An acidic side chain on a protein surface is already well served by water, so a binder has to offer it something better while also covering the greasy groups nearby. That was the problem on this Lrp/AsnC family transcriptional regulator from the Rhizobium/Agrobacterium group, where charged, aromatic and aliphatic residues shared one site.

Target: MKPIFVQLRCAPGKTYEVADAIYKTELVSELYSTSGDWDLLLKIYLPEGEEIGKFVNEKIASIAGIERSLTTLTFTAF

Starting antibody Fv: VH: EVQLQQSGAELVRPGASVKLSCTASGFTFTNDAAHWVKQRPEQGLEWIGRILITRGLTRYAPKFQDKATITADTSSNTAYLQLSSLTSEDTAVYYCTRSIPEFPRVMGYWGQGTTLTVSS VL: DIQMTQTTSSLSASLGDRVTISCRASQDISGFLNWYQQKPDGTVKLLIYYASNLQSGVPSRFSGSGSGTDYSLTISNLEQEDIATYFCQQSNKFPSTFGGGTKLEIK

Co-folded model of the target and the binder:
């Protein structure tokens, strides 16, 4: 089973509030704050055949305080 | 190896409270949840609630909101289920569980179960 | 709450058989479906998580499939140790809910 990664840009001052909301969903395997243009990095495992864009929109991007998201698919683990 | 050891069987009277325990060994997970599950004969399995161990955050199924209190002691790696105002409907086997790595919603490891009998 | 239905409450099969246990959700659970085995002594183990992923240490004769509302557990080449009750459980929406169980006996 391969993960996806989601990077989030949060509204000013909202990063910890967003991180807490994501943690409480129990859908994210790992959650980190990051430096640079993105504020949070999420590692997520999804059931096979699940629509990734729909999942992210309904379960992640809908959380208040998120301004942008970027989803990165994975193909091969080395 | 992950092992969960639950406290022993309880025989209690209606109206009392009880606190069940579940001690885990072999855990190194950062995103770990402990769940409690009730099993009555003829009624199957019911999810009671869970605690997110690291931050102590609880969530309960609505029917258990006023019945159950879940706590944890990270220093002893022990989760607790307290049941209040006991009635005969609380007679059941209670299982504790811990999540598998990476999947807080998946009950990967189960204790042996604790039998609670509520009898006058 | 999402109701989980296992319409077959018990079934009998012979050693070496292939059996399939069905589980239906009252609404789409998007593959967030787990399978558990409860032995007669009360011991419970996770078999399958997220519909089709085999838990570590579970024999490969166990497999899971399905999507949406319809899911199944298949046991190929039945062995004596497979005498148990099998429960499905959805973890898509709060509160998590279980099917009623399917008791498997070996004739």
């Amino acid at each position: 089973m391969k993960p996806i990664f989601v990077q989030l840009r949060c509204a000013p001052g909202k990063t910890y509030e967003v991180a807490d909301a994501i943690y409480k969903t129990e859908l994210v395997s790992e959650l980190y704050s990051t430096s640079g243009d993105w504020d949070l990095l999420l590692k997520i495992y999804l059931p096979e055949g699940e629509e990734i864009g729909k999942f992210v929109n309904e379960k992640i991007a809908s959380i208040a305080g998120i301004e942008r998201s970027l989803t990165t698919l994975t193909f091969t683990a080395f | 190896e992950v092992q969960l050891q639950q406290s022993g069987a309880e025989l209690v009277r209606p109206g009392a409270s009880v606190k069940l325990s579940c001690t885990a060994s072999g855990f190194t997970f950062t995103n770990d949840a402990a769940h409690w599950v009730k099993q009555r004969p003829e009624q199957g399995l019911e999810w009671i609630g869970r605690i997110l161990i690291t931050r102590g955050l609880t969530r309960y199924a609505p029917k258990f909101q006023d019945k159950a209190t879940i706590t944890a002691d990270t220093s002893s790696n022990t989760a607790y289920l307290q049941l209040s105002s006991l009635t005969s409907e609380d007679t059941a086997v209670y299982y504790c569980t811990r999540s598998i790595p990476e999947f807080p919603r998946v009950m990967g490891y189960w204790g042996q179960g604790t039998t609670l009998t509520v009898s006058s | 709450d999402i109701q989980m239905t296992q319409t077959t409450s018990s079934l009998s099969a012979s050693l070496g058989d292939r059996v399939t246990i069905s589980c239906r959700a009252s609404q789409d659970i998007s593959g967030f479906l787990n399978w558990y085995q409860q032995k007669p002594d009360g011991t419970v183990k996770l078999l399958i998580y997220y519909a089709s992923n085999l838990q570590s240490g579970v024999p490969s004769r166990f497999s899971g499939s399905g999507s949406g509302t319809d899911y199944s557990l298949t046991i190929s080449n039945l062995e004596q140790e497979d005498i148990a009750t099998y429960f499905c459980q959805q973890s898509n929406k709060f509160p998590s809910t279980f099917g009623g169980g399917t008791k498997l006996e070996i004739k």

All structures and verdicts on binding here were predictions, never tested at the bench. HC and LC mark the binder's heavy and light chains, each numbered sequentially, and residues without a prefix belong to the target.

At the start, HC CDR2 faced Asp20, Tyr23, Lys24 and Glu26, HC CDR3 reached across to Ser29 and Tyr45, and the LC covered Met1, Leu27, Leu46 and Pro47. A script chose the replacements, and each trial was compared with the baseline, the best design so far.

## Trial 1: HC 50 and 104

With HC Arg50 to Trp and HC Pro104 to Asn, the binder's predicted hold loosened drastically. Both original residues had rested against Glu26, the arginine forming a salt bridge. The variant could not be placed reliably, so its contacts were unknown. Losing the charge partner or the proline's restraint on CDR3 could each have been responsible.

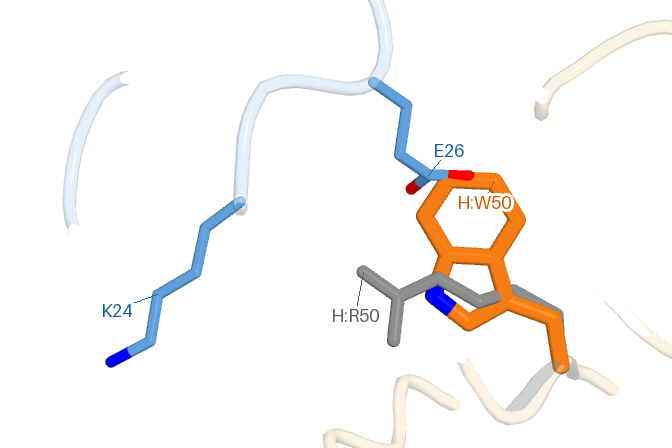
HC Arg50 to Trp, overlaid on the earlier pose near Lys24 and Glu26, with the old side chain gray, the new one orange and target residues blue. These views use one predicted model apiece and draw its polar contacts as dashes; a bond that most other predictions lack is treated as absent in the text.

## Trial 2: HC 102 and LC 94

HC Glu102 to Asp with LC Phe94 to Tyr, set against the baseline, gave a tie in predicted binding. The shorter acid still hydrogen-bonded to Ser29, previously a backbone interaction, and stayed near the like charge of Glu30. The tyrosine gained a hydrogen bond to Glu26, while LC Tyr50 lost Leu46. Neither replacement was kept.

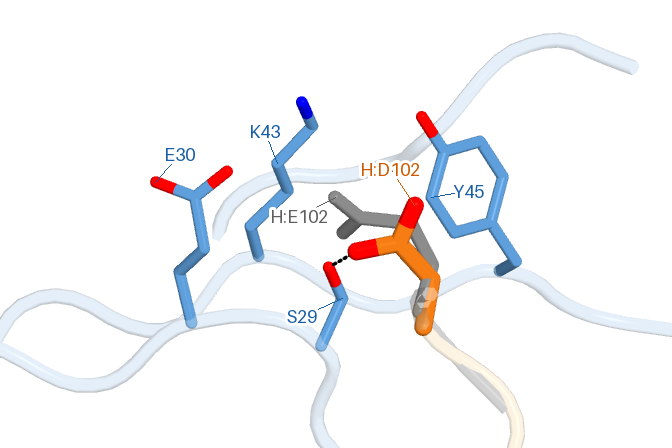
HC Glu102 to Asp beside Ser29, Glu30, Lys43 and Tyr45.

## Trial 3: LC 31, 50 and 92

Taken together, LC Gly31 to Val, LC Tyr50 to Leu and LC Asn92 to Asp appeared to disfavor predicted binding. The tyrosine had spanned Met1, Leu46 and Pro47, whereas leucine reached only Pro47. Valine also met Pro47, and the aspartate found no stable partner. Reduced coverage of this nonpolar patch was a plausible cause, though HC Glu102 also left Ser29.

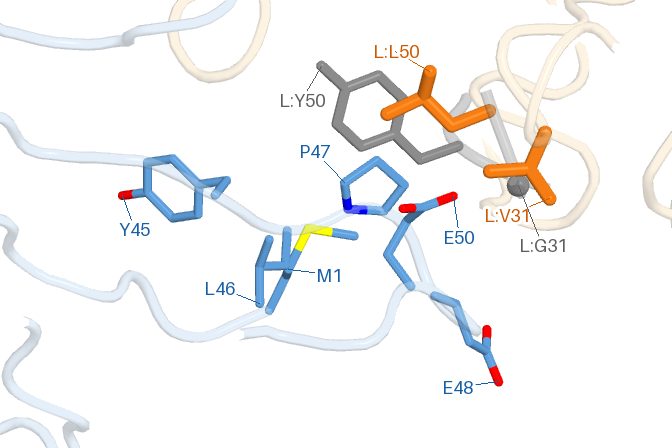
LC Tyr50 to Leu and LC Gly31 to Val near Met1, Leu46 and Pro47.

## Trial 4: HC 55, 103 and 104

For HC Arg55 to Gln, HC Phe103 to Lys and HC Pro104 to Asn, the predicted binding outlook was strongly negative. Glutamine traded the Asp20 salt bridge for a hydrogen bond to Tyr23. Lysine kept the phenylalanine's contact with Tyr45 but lost Met1, and asparagine still touched Glu26. New LC contacts, including a salt bridge to Lys54, evidently did not compensate.

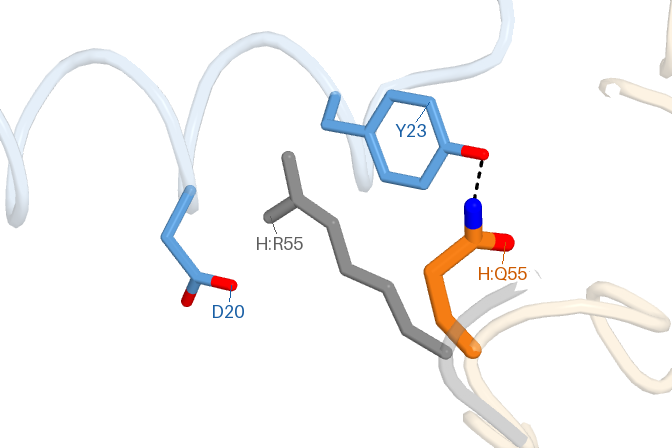
HC Arg55 to Gln beside Asp20 and Tyr23.

## Trial 5: HC 55 and 104

With HC Arg55 to Trp and HC Pro104 to Asn, the modelled grip weakened sharply. No dependable pose emerged, and tryptophan could not have supplied the charge that paired with Asp20. Every variant carrying HC Asn104 had now fared very badly, although each had also lost an arginine that formed a salt bridge.

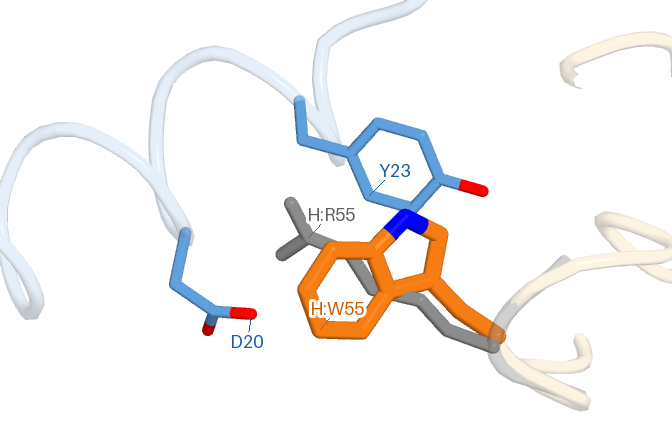
HC Arg55 to Trp, overlaid on the earlier pose near Asp20 and Tyr23.

## Trial 6: HC 57 and 104, LC 29

Comparing HC Leu57 to Tyr, HC Pro104 to Leu and LC Ile29 to Val with the baseline produced a predicted draw. Tyrosine kept the contacts with Tyr23 and Lys24 and added packing and a hydrogen bond at Asp20, but HC Glu102 lost Ser29. LC 29 stayed outside the interface. HC Leu104 lay against Glu26 as proline had, suggesting that another nonpolar residue could serve there. The baseline stood.

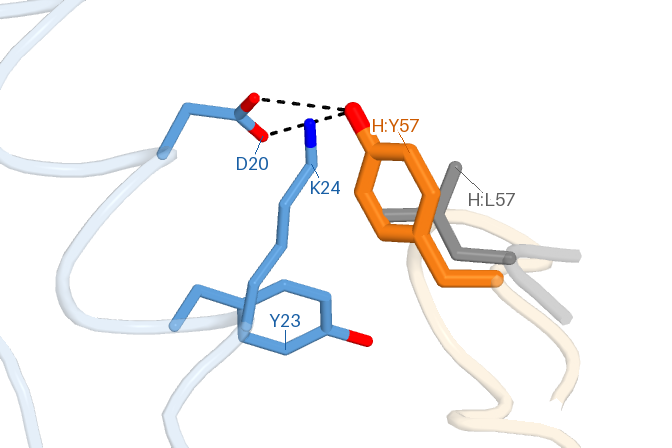
HC Leu57 to Tyr with Asp20, Tyr23 and Lys24.

## Trial 7: HC 35 and 55, LC 50

As a set, HC His35 to Val, HC Arg55 to Lys and LC Tyr50 to Trp appeared neutral for predicted binding. Tryptophan covered the tyrosine's whole patch plus Tyr45, suggesting that a large ring suited it. Lysine stayed on Tyr23 without the Asp20 salt bridge, and neither residue at HC 35 made steady contact. Gains and losses may have cancelled, and nothing was carried forward.

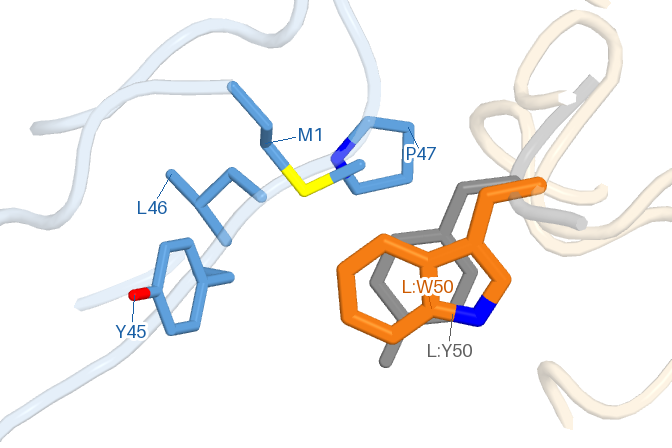
LC Tyr50 to Trp with Met1, Tyr45, Leu46 and Pro47.

## Trial 8: HC 103 and LC 50

The computed outlook for HC Phe103 to Trp with LC Tyr50 to Leu was negative. Tryptophan retained Tyr45 and leucine retained Pro47, but both lost Met1, and leucine also gave up Leu46. As in trial 3, HC Glu102 came away from Ser29. The original aromatic pair seemed to fit this surface better.

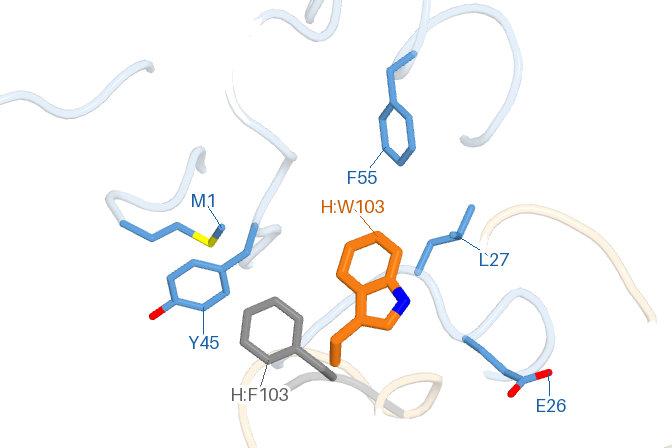
HC Phe103 to Trp near Met1, Leu27 and Tyr45.

## Trial 9: HC 50, LC 31 and 50

With HC Arg50 to Glu, LC Gly31 to Gln and LC Tyr50 to Asn, the expected hold became far looser. The complex could not be modelled with confidence. An acid now replaced the partner of Glu26, and a small amide replaced the ring over the nonpolar patch, so repulsion and lost packing were both reasonable suspects.

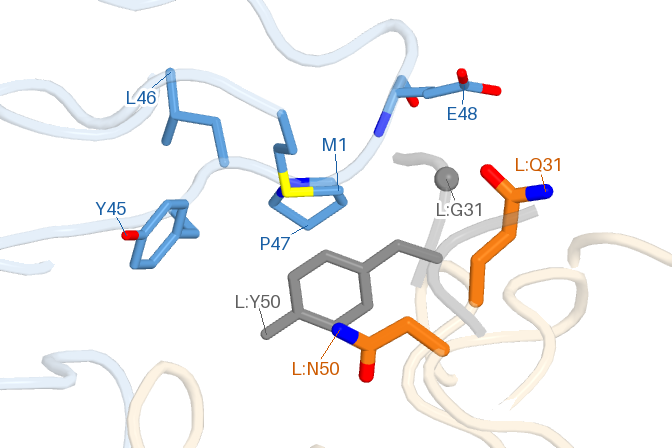
LC Tyr50 to Asn and LC Gly31 to Gln near Met1, Leu46 and Pro47.

## Trial 10: LC 31 and 32

Between LC Gly31 to Arg with LC Phe32 to Tyr and the baseline, the predicted advantage went to the baseline. Glycine had grazed Pro47, but arginine made no lasting contact. Tyrosine kept Leu27 and lost Pro47, while HC Glu102 again left Ser29. Added bulk or polarity may have shifted the binder's seating.

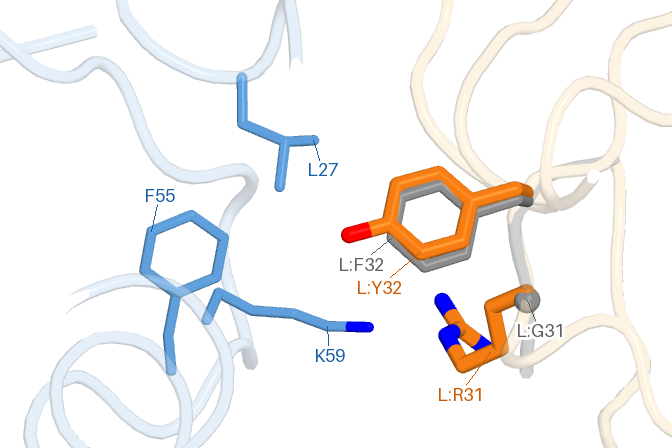
LC Phe32 to Tyr and LC Gly31 to Arg near Leu27, Phe55 and Lys59, with the old binder overlaid on the new pose.

## Trial 11: HC 54, 55 and 102

Together, HC Thr54 to Arg, HC Arg55 to Lys and HC Glu102 to Asp appeared to favor predicted binding. Threonine had only brushed Tyr23, whereas arginine lay against it and made a backbone hydrogen bond. Lysine preserved the Asp20 salt bridge and added its own backbone bond to Tyr23, while aspartate held Ser29. The latter two replacements had appeared in ties, which pointed toward HC Arg54 without isolating it. This variant became the baseline.

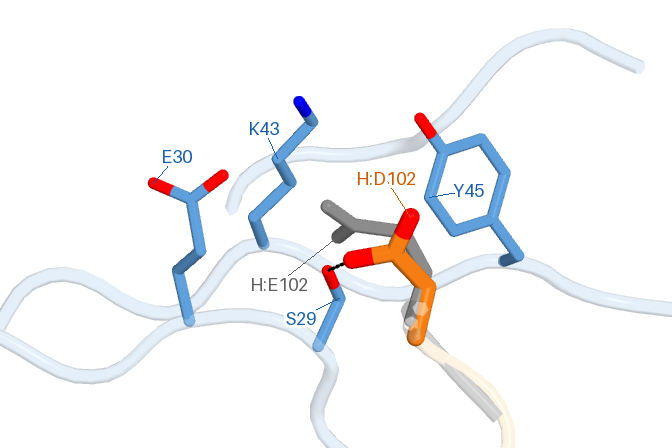
HC Glu102 to Asp with Ser29, Glu30, Lys43 and Tyr45.

## Trial 12: HC 52 and 54, LC 53

For HC Leu52 to Trp, HC Arg54 to Leu and LC Asn53 to Ser, the modelled outlook was very poor. Tryptophan touched Tyr23 and Glu26, just as leucine had. HC Leu54, however, lost the arginine's hold on Tyr23, and serine scarcely reached Met1, where asparagine had packed. Shortening side chains at both edges of the site probably contributed.

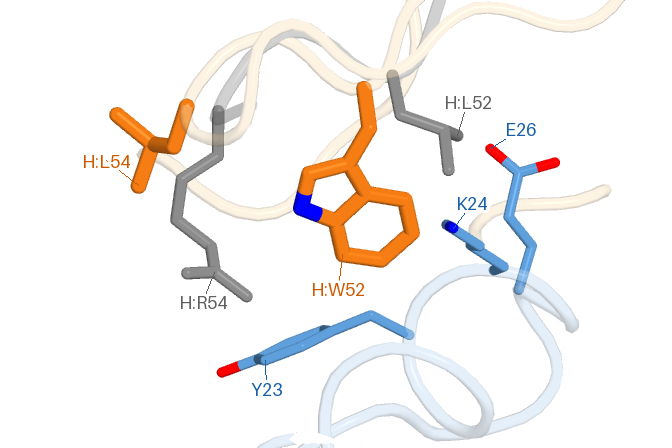
HC Leu52 to Trp and HC Arg54 to Leu near Tyr23, Lys24 and Glu26.

## Trial 13: HC 100 and LC 92

With HC Ile100 to Leu and LC Asn92 to Tyr, the predicted hold tightened. HC 100 made no steady target contact before or after, and the tyrosine merely skimmed Glu50 as well as Lys59, which asparagine had also grazed. The contacts did not explain the gain. Both replacements entered the baseline.

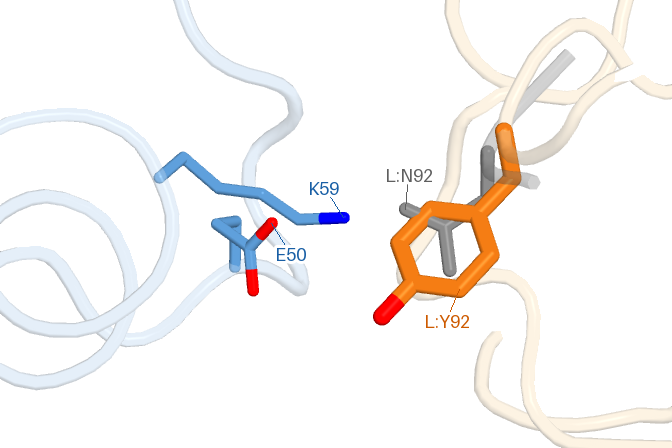
LC Asn92 to Tyr near Glu50 and Lys59.

## Trial 14: HC 105, LC 31 and 50

Weighing HC Arg105 to Gly, LC Gly31 to His and LC Tyr50 to Trp against the baseline gave the baseline a large predicted advantage. The arginine had bonded to the Thr25 backbone and lain across Glu26 and Leu27, and glycine did none of this. Histidine engaged Pro47 and Glu50, and tryptophan added Tyr45, yet HC Arg54 lost Tyr23 and HC Lys55 lost Asp20. Since LC Trp50 had been tolerated earlier, the missing arginine was the likeliest cause, though the histidine was not cleared.

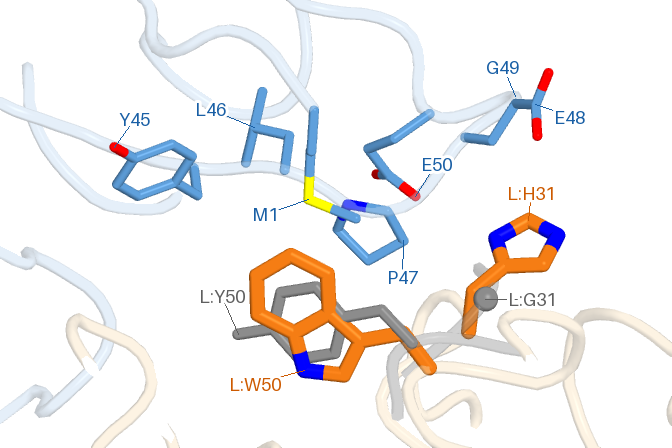
LC Tyr50 to Trp and LC Gly31 to His near Met1, Tyr45, Leu46, Pro47 and Glu50.

## Trial 15: HC 35, 53 and 57

In combination, HC His35 to Arg, HC Ile53 to Val and HC Leu57 to Phe appeared to strengthen predicted binding. Histidine had hardly reached Glu26, but the longer, charged arginine formed a salt bridge with it. Phenylalanine extended the packing on Tyr23 and Lys24 to Asp20, while HC 53 remained marginal. HC Arg50 also gained a bond to the Lys24 backbone. Charge pairing and broader packing could both have helped, and all three replacements were kept.

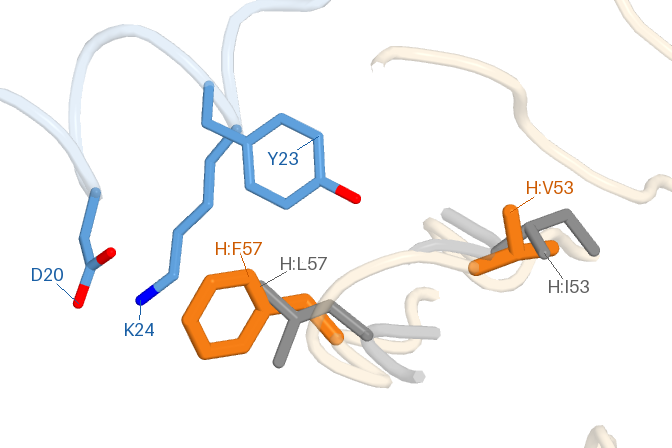
HC Leu57 to Phe and HC Ile53 to Val near Asp20, Tyr23 and Lys24.

## What the predictions favored

The best design combined trials 11, 13 and 15. Its interface was modelled with confidence, and its predicted binding was far better than at the start.

Final design: VH: EVQLQQSGAELVRPGASVKLSCTASGFTFTNDAARWVKQRPEQGLEWIGRILVRKGFTRYAPKFQDKATITADTSSNTAYLQLSSLTSEDTAVYYCTRSLPDFPRVMGYWGQGTTLTVSS VL: DIQMTQTTSSLSASLGDRVTISCRASQDISGFLNWYQQKPDGTVKLLIYYASNLQSGVPSRFSGSGSGTDYSLTISNLEQEDIATYFCQQSYKFPSTFGGGTKLEIK

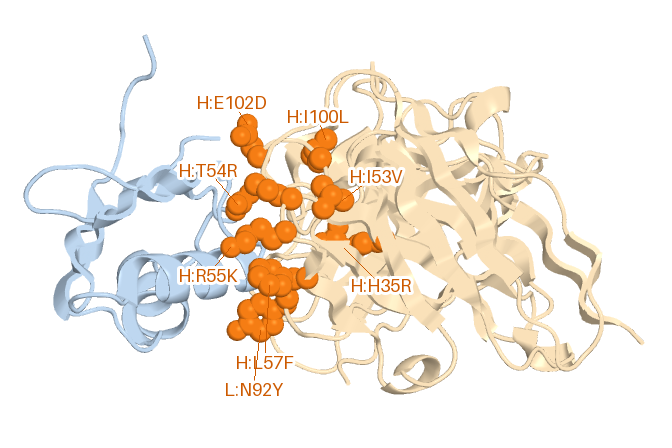
The final complex, with the target pale blue, the binder pale orange and side chains that differ from the start as orange spheres.

With the caution that no replacement was tried alone, the predictions favored positive charge facing the target's acids: arginines at HC 35 and 50 for Glu26, and a basic residue at HC 55 for Asp20. They favored HC Arg105 along Thr25 to Leu27, and HC Leu52, Arg54 and Phe57 around Tyr23. Either acid served at HC 102 beside Ser29, despite nearby Glu30.

The patch formed by Met1, Leu27, Tyr45, Leu46 and Pro47 was best served by aromatic rings, with phenylalanine at HC 103 and LC 32 and tyrosine, or possibly tryptophan, at LC 50. The changes to avoid, going by the predictions, were removing the interface's positive charges, putting asparagine in place of a nonpolar residue at HC 104, shrinking LC 50 and enlarging LC Gly31.